# Designing a minibinder against a DUF2247 family protein

The target is a bacterial protein of the DUF2247 family, and the binder is a 65-residue miniprotein. All structures and binding effects described here are computed, and none has been measured.

Target sequence: MESQLLNNIIQKLQAIGFKINWTLLKIGYEGQDFLPKLISSNAISQYTECLVETMESDYELIVQLISPEDEMEFCEILEKLARDENVEQSIQQRKLRVYVVLEALETLPNDYFNGLLELTDTWVSLGLPDDCPHVVQGRNNTYTPQEYYTQDVFNSLLEKNKQWVRDEIEYIKSLEK

Starting design: SDFAEEVVEFFEELLGGETEGDRIDRFLELWDEFWRRDDDGDFIFQYLLFRFLVKILFKFIDSRR

Predicted starting complex, target first:
Amino acid sequence: MESQLLNNIIQKLQAIGFKINWTLLKIGYEGQDFLPKLISSNAISQYTECLVETMESDYELIVQLISPEDEMEFCEILEKLARDENVEQSIQQRKLRVYVVLEALETLPNDYFNGLLELTDTWVSLGLPDDCPHVVQGRNNTYTPQEYYTQDVFNSLLEKNKQWVRDEIEYIKSLEK
Amino acid sequence: SDFAEEVVEFFEELLGGETEGDRIDRFLELWDEFWRRDDDGDFIFQYLLFRFLVKILFKFIDSRR
């Protein structure tokens, strides 16, 4: 049950077209800054098991990640794998951020009031970053609550959020070509 | 009337609308009237308070069906 949900995250990231690497998995496991813990040790172990089935090279350290003695050994191995990769952490964080926004969009209420609330909740939880596509009532704008919470504003901001996701995916993929 | 009765009357006024949309509109009007001017402050705090009051509003709506 638990591992099936968290495997779903890795599979969704792959379906988007993102490369899965140890740095990404470590960030998702630990949580960082405004990103919660998204990926369980069980999901990483299951992913690793699938990975080993296709590998030819020396994979002793990777195999230990499938069945570590304890959490400390798991964390040490994952840390080492991530450190040895030398990939840009900020790019991996952006992949997880895309996942969070995509999940919010897929589960979004249809009505404008709750829809706007959930979009705002999502971006507040992500720390309202500088590239945030979402407009929040009263933040750097003169919207009254009555002007903001409308169908028209919801439709407009929904599209801006969807476009941000498309743009972010395209950009991240361009960096990984 | 005492303070508790004033709080009950406040939420009864919010729940007086015939539709969920009417109640939301009334809530937004009251929020705009009472908190709009207090806003040089922390936006995050104001949003969290707003969000909390929305949760209370919907709990009251659900309890009445």
């Amino acid at each position: 049950m638990e591992s099936q949900l968290l495997n779903n995250i890795i599979q969704k990231l792959q379906a988007i077209g993102f490369k899965i690497n140890w740095t990404l998995l470590k960030i998702g496991y630990e949580g960082q800054d405004f990103l919660p813990k998204l990926i369980s040790s069980n999901a990483i172990s299951q992913y690793t098991e699938c990975l080993v089935e296709t590998m030819e090279s020396d994979y002793e350290l990777i195999v230990q990640l499938i069945s570590p003695e304890d959490e400390m050994e798991f964390c040490e191995i994952l840390e080492k794998l991530a450190r040895d990769e030398n990939v840009e952490q900020s790019i991996q964080q952006r992949k997880l951020r895309v996942y969070v926004v995509l999940e919010a969009l897929e589960t979004l209420p249809n009505d404008y009031f709750n829809g706007l609330l959930e979009l705002t909740d999502t971006w507040v939880s992500l720390g309202l970053p500088d590239d945030c596509p979402h407009v929040v009532q009263g933040r750097n704008n003169t919207y009254t609550p009555q002007e903001y919470y409308t169908q028209d504003v919801f439709n407009s901001l929904l599209e801006k959020n969807k476009q941000w996701v498309r743009d972010e995916i395209e950009y991240i993929k361009s960096l990984e070509k | 009337s005492d303070f508790a009765e004033e709080v009950v009357e406040f939420f009864e006024e919010l729940l007086g609308g015939e539709t969920e949309g009417d109640r939301i509109d009334r809530f937004l009007e009251l929020w705009d009237e009472f908190w709009r001017r207090d806003d040089d402050g922390d936006f995050i705090f104001q949003y969290l308070l707003f969000r909390f009051l929305v949760k209370i509003l919907f709990k009251f709506i659900d309890s009445r069906r």

The binder meets the target with its second and third helices. From helix 2, I24 rests against target F113, while L28, W31 and D32 gather around target P145, with L28 also reaching Y149 and D32 reaching Q146. From helix 3, F43 lies against target L128, V136 and R139, F50 against L117 and Y149, and V54 and F58 against F113. Binder Y47 and R51 form polar links to the target helix bearing L117, E118 and D121.

Each round changes the template, meaning the best design so far, and is judged against it.

## Round 1: I24->V + E29->S + F58->N

Predicted binding is reduced, so the starting design remains the template. V24 keeps the contact with target F113, and S29 only grazes target Q146, as the glutamate did. The clearest difference is at binder position 58, where the phenylalanine lay against F113 and the smaller, polar asparagine finds no lasting partner. Uncovering that aromatic ring is a likely cost, though the shorter valine may contribute.

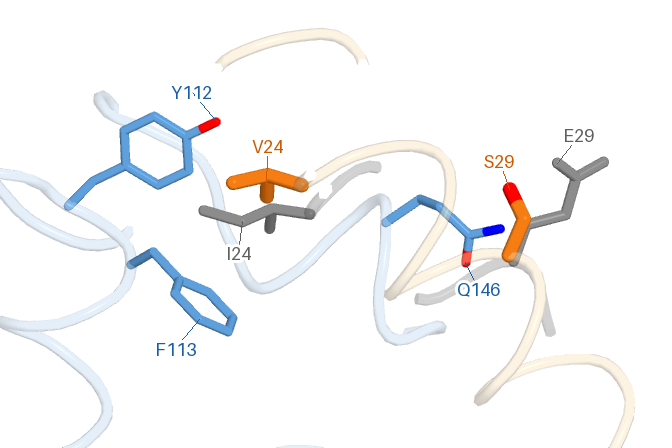
I24->V and E29->S near target Y112, F113 and Q146, with old side chains in gray, new ones in orange and target residues in blue. Dashes in these pictures mark polar contacts in a single prediction; the text goes by what most predictions agree on, which may be fewer bonds.

## Round 2: L28->K + D32->N + F58->L

The modelled interaction gets much weaker, and the changes are dropped. The variant cannot be placed reliably on the target, so only the old contacts offer clues. Binder L28 sat against target P145 and Y149, a nonpolar surface that probably suits a charged lysine poorly. The other changes remove a charge beside target P145 and Q146 and an aromatic ring beside F113.

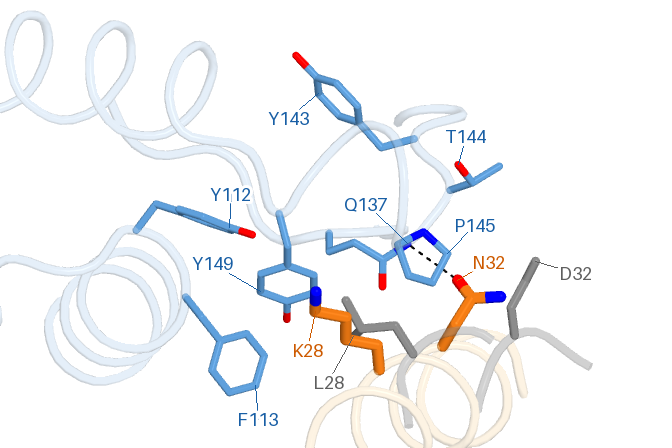
L28->K and D32->N, with surrounding target residues including F113, P145 and Y149.

## Round 3: D25->L + D32->S + Y47->N

Predicted binding is sharply reduced, and the template stays. No dependable binding geometry emerges. Binder D25 had no regular partner and D32 touched target P145 and Q146, but Y47 did more: it lay against target T120 and V124 and hydrogen-bonded to D121 and the backbone of L117. Asparagine can form hydrogen bonds but lacks tyrosine's reach and broad ring, making this change the leading suspect.

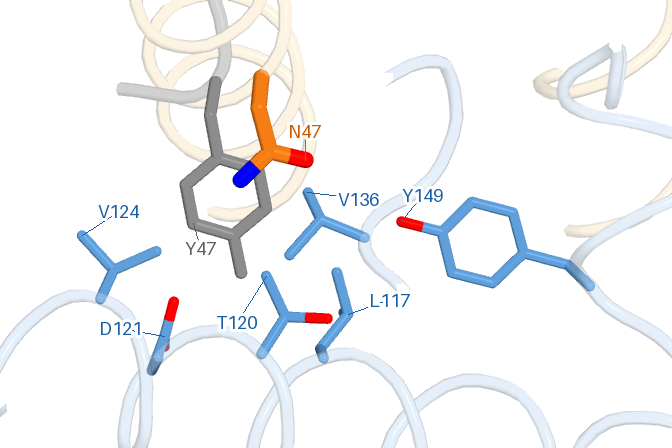
Y47->N among target L117, T120, D121, V124, V136 and Y149.

## Round 4: D25->Q + D32->Y + F43->P

Predicted binding is improved, and this variant becomes the template. Binder Y32 extends over target T144 as well as P145 and Q146, plausibly because an aromatic ring offers proline and its neighbors more surface than aspartate does. Q25 makes slight contact with target Y112.

On helix 3, P43 gives up target L128 and V136 and sits against G138 and R139. Its neighbor I44 now meets L128 and R139, and binder F50 gains target F113. The interface appears to have resettled, and no single change can claim the gain.

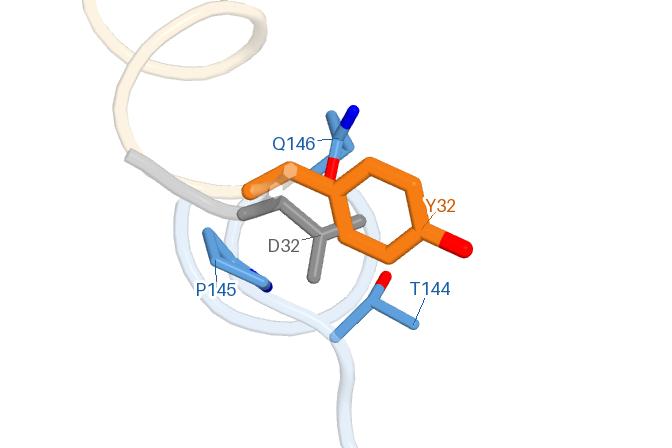
D32->Y beside target T144, P145 and Q146.

## Round 5: G16->A + Y32->F + Y47->R

The modelled interaction gets far weaker, with no trustworthy placement, and the variant is discarded. Binder G16 is a loop residue without target contacts, and F32 would keep the ring that lay over target T144 to Q146. Arginine at 47 might seem a match for target D121, but a flexible, charged chain probably cannot reproduce tyrosine's combination of flat packing and precisely placed hydrogen bonds.

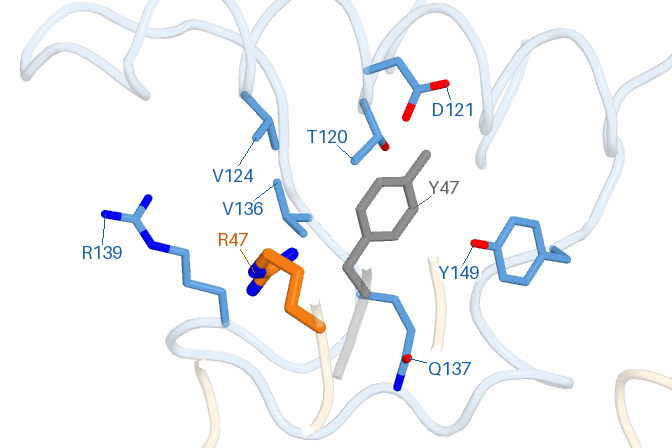
Y47->R, with nearby target residues including T120, D121, V124 and R139.

## Round 6: L28->V + P43->Q + L48->F

Predicted binding is essentially unchanged, so the template is retained. Binder V28 touches target P145 and Q146, whereas the leucine touched Y149. Q43 keeps the contacts with target G138 and R139, and F48 rests against V124, which L48 only brushed. Unless their effects cancel, these positions have some latitude, and the added contact at 48 brings no net benefit.

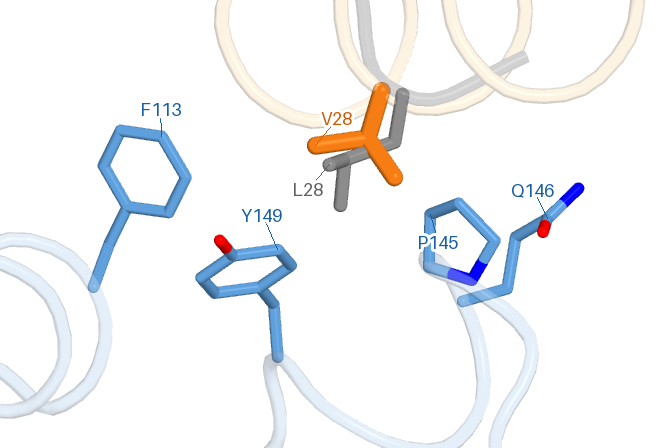
L28->V near target F113, P145, Q146 and Y149.

## Round 7: Q25->E + F50->Y

Here predicted binding is reduced, and neither change is kept. Binder E25 loses the light touch on target Y112. Y50 holds on to target L117 and Y149 but loses F113, and new contacts from binder F27 to F113 and from I44 to V136 do not make up the difference. A hydroxyl may be awkward in this largely hydrophobic site, although the added charge at 25 could also matter.

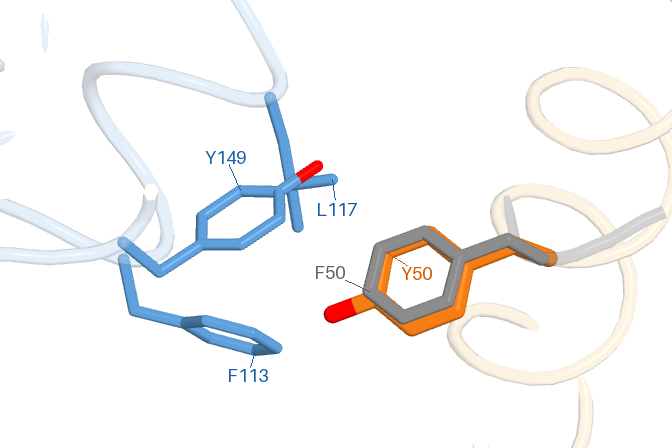
F50->Y among target F113, L117 and Y149.

## Round 8: Q25->I + R51->V

The modelled interaction weakens greatly, and the template stands. The variant has no reliable position on the target. Binder Q25 only skimmed target Y112, whereas R51 lay along L117 and formed salt bridges with E118 and D121. Short, uncharged valine cannot pair with these acids, which is the most likely source of the loss.

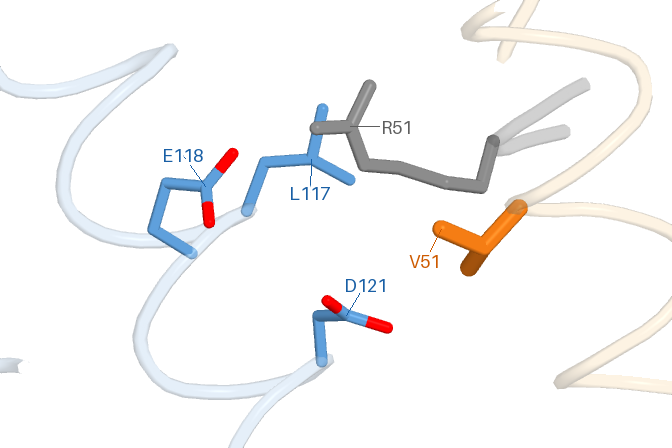
R51->V facing target L117, E118 and D121.

## Round 9: W31->I + W35->N

Predicted binding is greatly reduced, and both tryptophans stay. In the template, binder W31 lies against target P145, and W35 against T144 and P145. I31 still touches the proline, but N35 trades its packing for a hydrogen bond to target Q137. Binder Y32 also loses Q146, and V54 loses F113. The new bond seems a poor exchange for large rings that cover the proline and may also brace the binder's own helices.

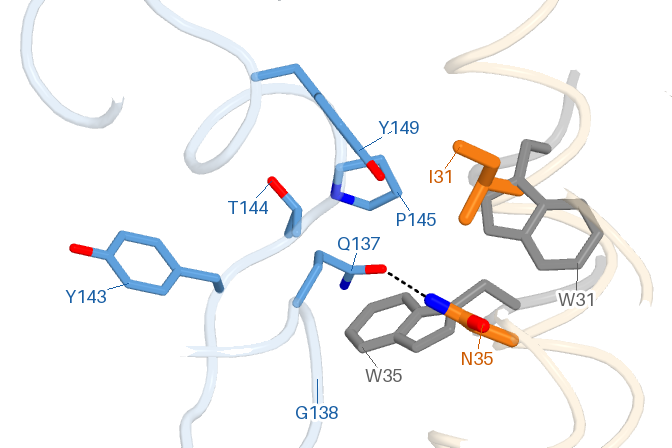
W31->I and W35->N, with target residues including Q137, T144 and P145.

## Round 10: E20->L + G21->E + R65->Q

The modelled interaction gets stronger, and all three changes enter the template. Binder G21 had no target contact, but E21 lies against target Y112 and hydrogen-bonds to it. Glutamate suits a tyrosine partner because its carbon chain can rest on the ring while its carboxylate accepts a hydrogen bond. Replacing glycine may also steady helix 2. Positions 20 and 65 have no lasting target contact before or after, so E21 is the most visible explanation, though it is not tested alone.

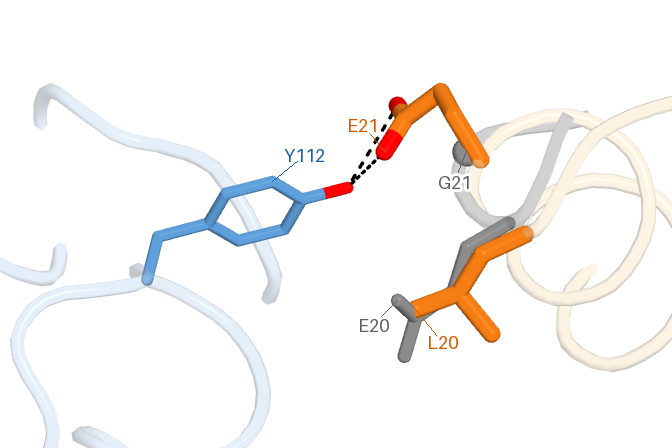
E20->L and G21->E near target Y112.

## Round 11: Y32->R + I44->T + L48->V

Predicted binding is reduced, so the round 10 template continues. Binder R32 keeps target P145 and Q146 but loses T144. T44 only grazes L128 and R139, V48 no longer reaches V124, and P43 loses G138. Binder L28 gains target P145 and Y47 gains V136, but thinner nonpolar packing at the changed positions probably outweighs these additions.

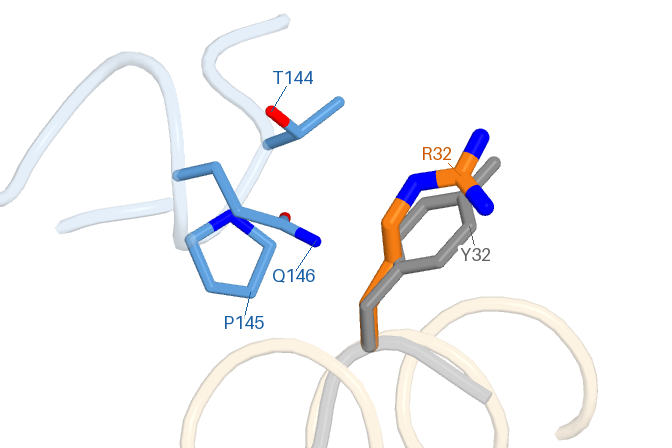
Y32->R beside target T144, P145 and Q146.

## Round 12: W31->A + R36->E + I44->V

The modelled interaction gets much weaker, and the changes are set aside. Binder A31 still touches target P145, V44 keeps L128 while exchanging R139 for V124, and position 36 stays out of contact. Binder L28 gains F113 and P145, but F50 loses L117, and Q25 loses a hydrogen bond it makes to Y112 in the current template. As in round 9, shrinking W31 accompanies losses elsewhere, suggesting that its bulk supports the wider interface.

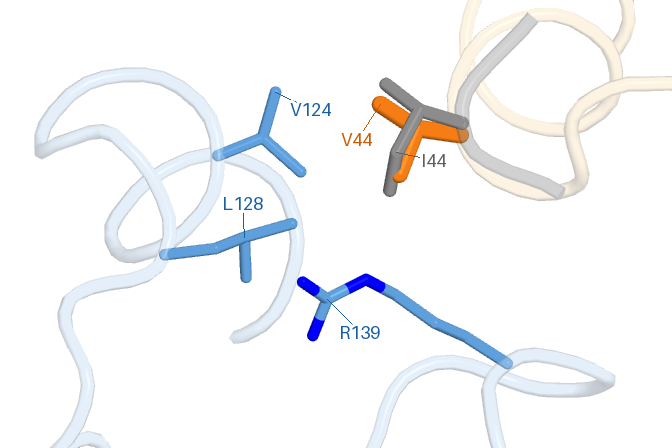
I44->V near target V124, L128 and R139.

## Round 13: L15->T + R64->L

Predicted binding is improved, and this pair joins the template. Binder position 15 lies in a loop and position 64 at the end of helix 3, and neither holds a target contact before or after. The contacts do not explain the gain, though an effect on the binder's own fold is possible.

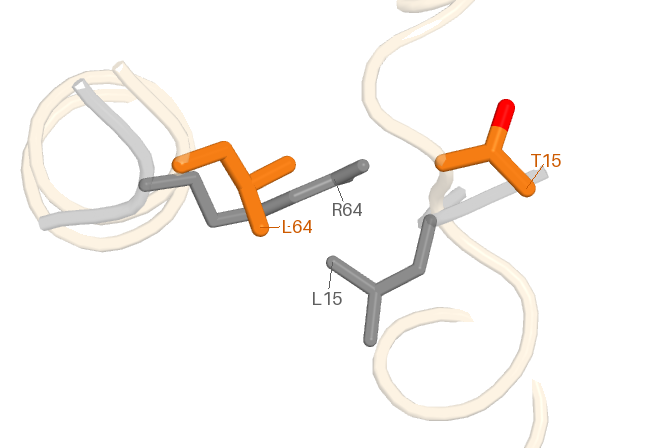
L15->T and R64->L, with no target residue close enough to be drawn.

## Round 14: G17->D + E29->G + L30->F

The modelled interaction stays about as strong, and the template is left as it is. Binder positions 17 and 30 remain clear of the target, and G29 brushes target Q146 as E29 did. The glutamate side chain therefore seems to contribute little, which also makes E29->S a less likely cause of the loss in round 1.

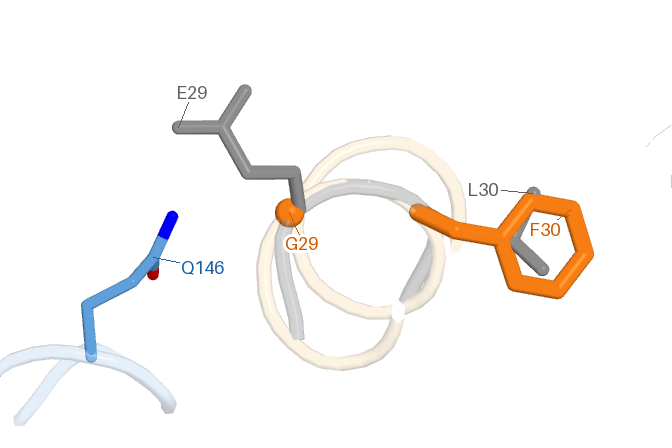
E29->G and L30->F near target Q146.

## Round 15: Y32->F + Y47->W + F50->W

Predicted binding is heavily reduced, and the variant, which has no convincing placement, is not kept. All three positions remain aromatic, but tryptophan lacks the hydroxyl of binder Y47, a residue hydrogen-bonded to target L117 and D121. At 50, it may crowd the space among target F113, L117 and Y149. Y32->F appears only alongside a change at 47, so its own effect is unknown.

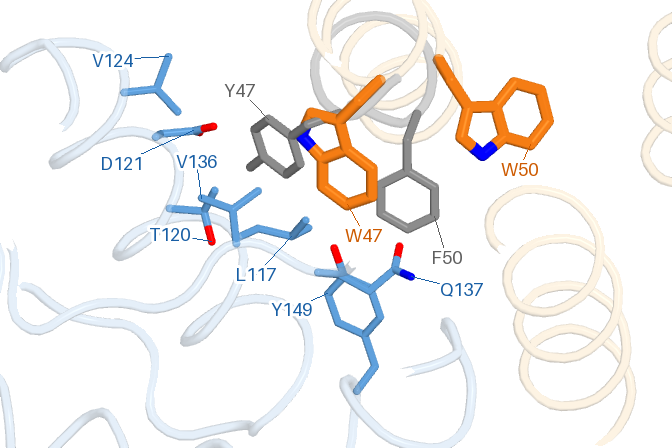
Y47->W and F50->W in the variant laid onto the earlier design's pose, with target residues including L117, T120, D121 and Y149.

## The final design

The best design is the round 13 template, which carries L15->T + E20->L + G21->E + D25->Q + D32->Y + F43->P + R64->L + R65->Q. Its predicted binding is far stronger than that of the starting design, and its interface is modelled with confidence.

Final sequence: SDFAEEVVEFFEELTGGETLEDRIQRFLELWYEFWRRDDDGDPIFQYLLFRFLVKILFKFIDSLQ

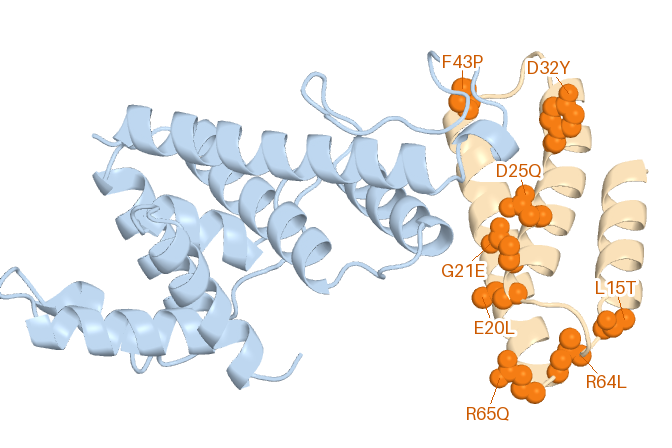
The whole final complex, with the target in pale blue, the binder in pale orange and side chains that differ from the start as orange spheres.

## What this target wants from a binder

The predictions favor a tyrosine at binder position 47, hydrogen-bonded to target D121 and the L117 backbone, and an arginine at 51, paired with E118 and D121. Beside these, they favor hydrophobic cover for target F113, L117 and Y149, supplied by binder I24, L28, F50, V54 and F58. Target T144 and P145 are best matched by large aromatic rings, as in binder W31, Y32 and W35.

At the edges, the favored design offers hydrogen-bonding side chains, E21 and Q25, to target Y112, and sets I44 against L128 and R139. Binder positions 29, 43 and 48 appear more permissive.

The predictions argue against replacing Y47 or R51, shrinking the tryptophans or I44, enlarging F50, giving up the ring at 58 or placing a charge at 28. Because every round combines changes, these preferences are inferences from groups of substitutions, and they are best supported where a pattern recurs, as at W31 and Y47.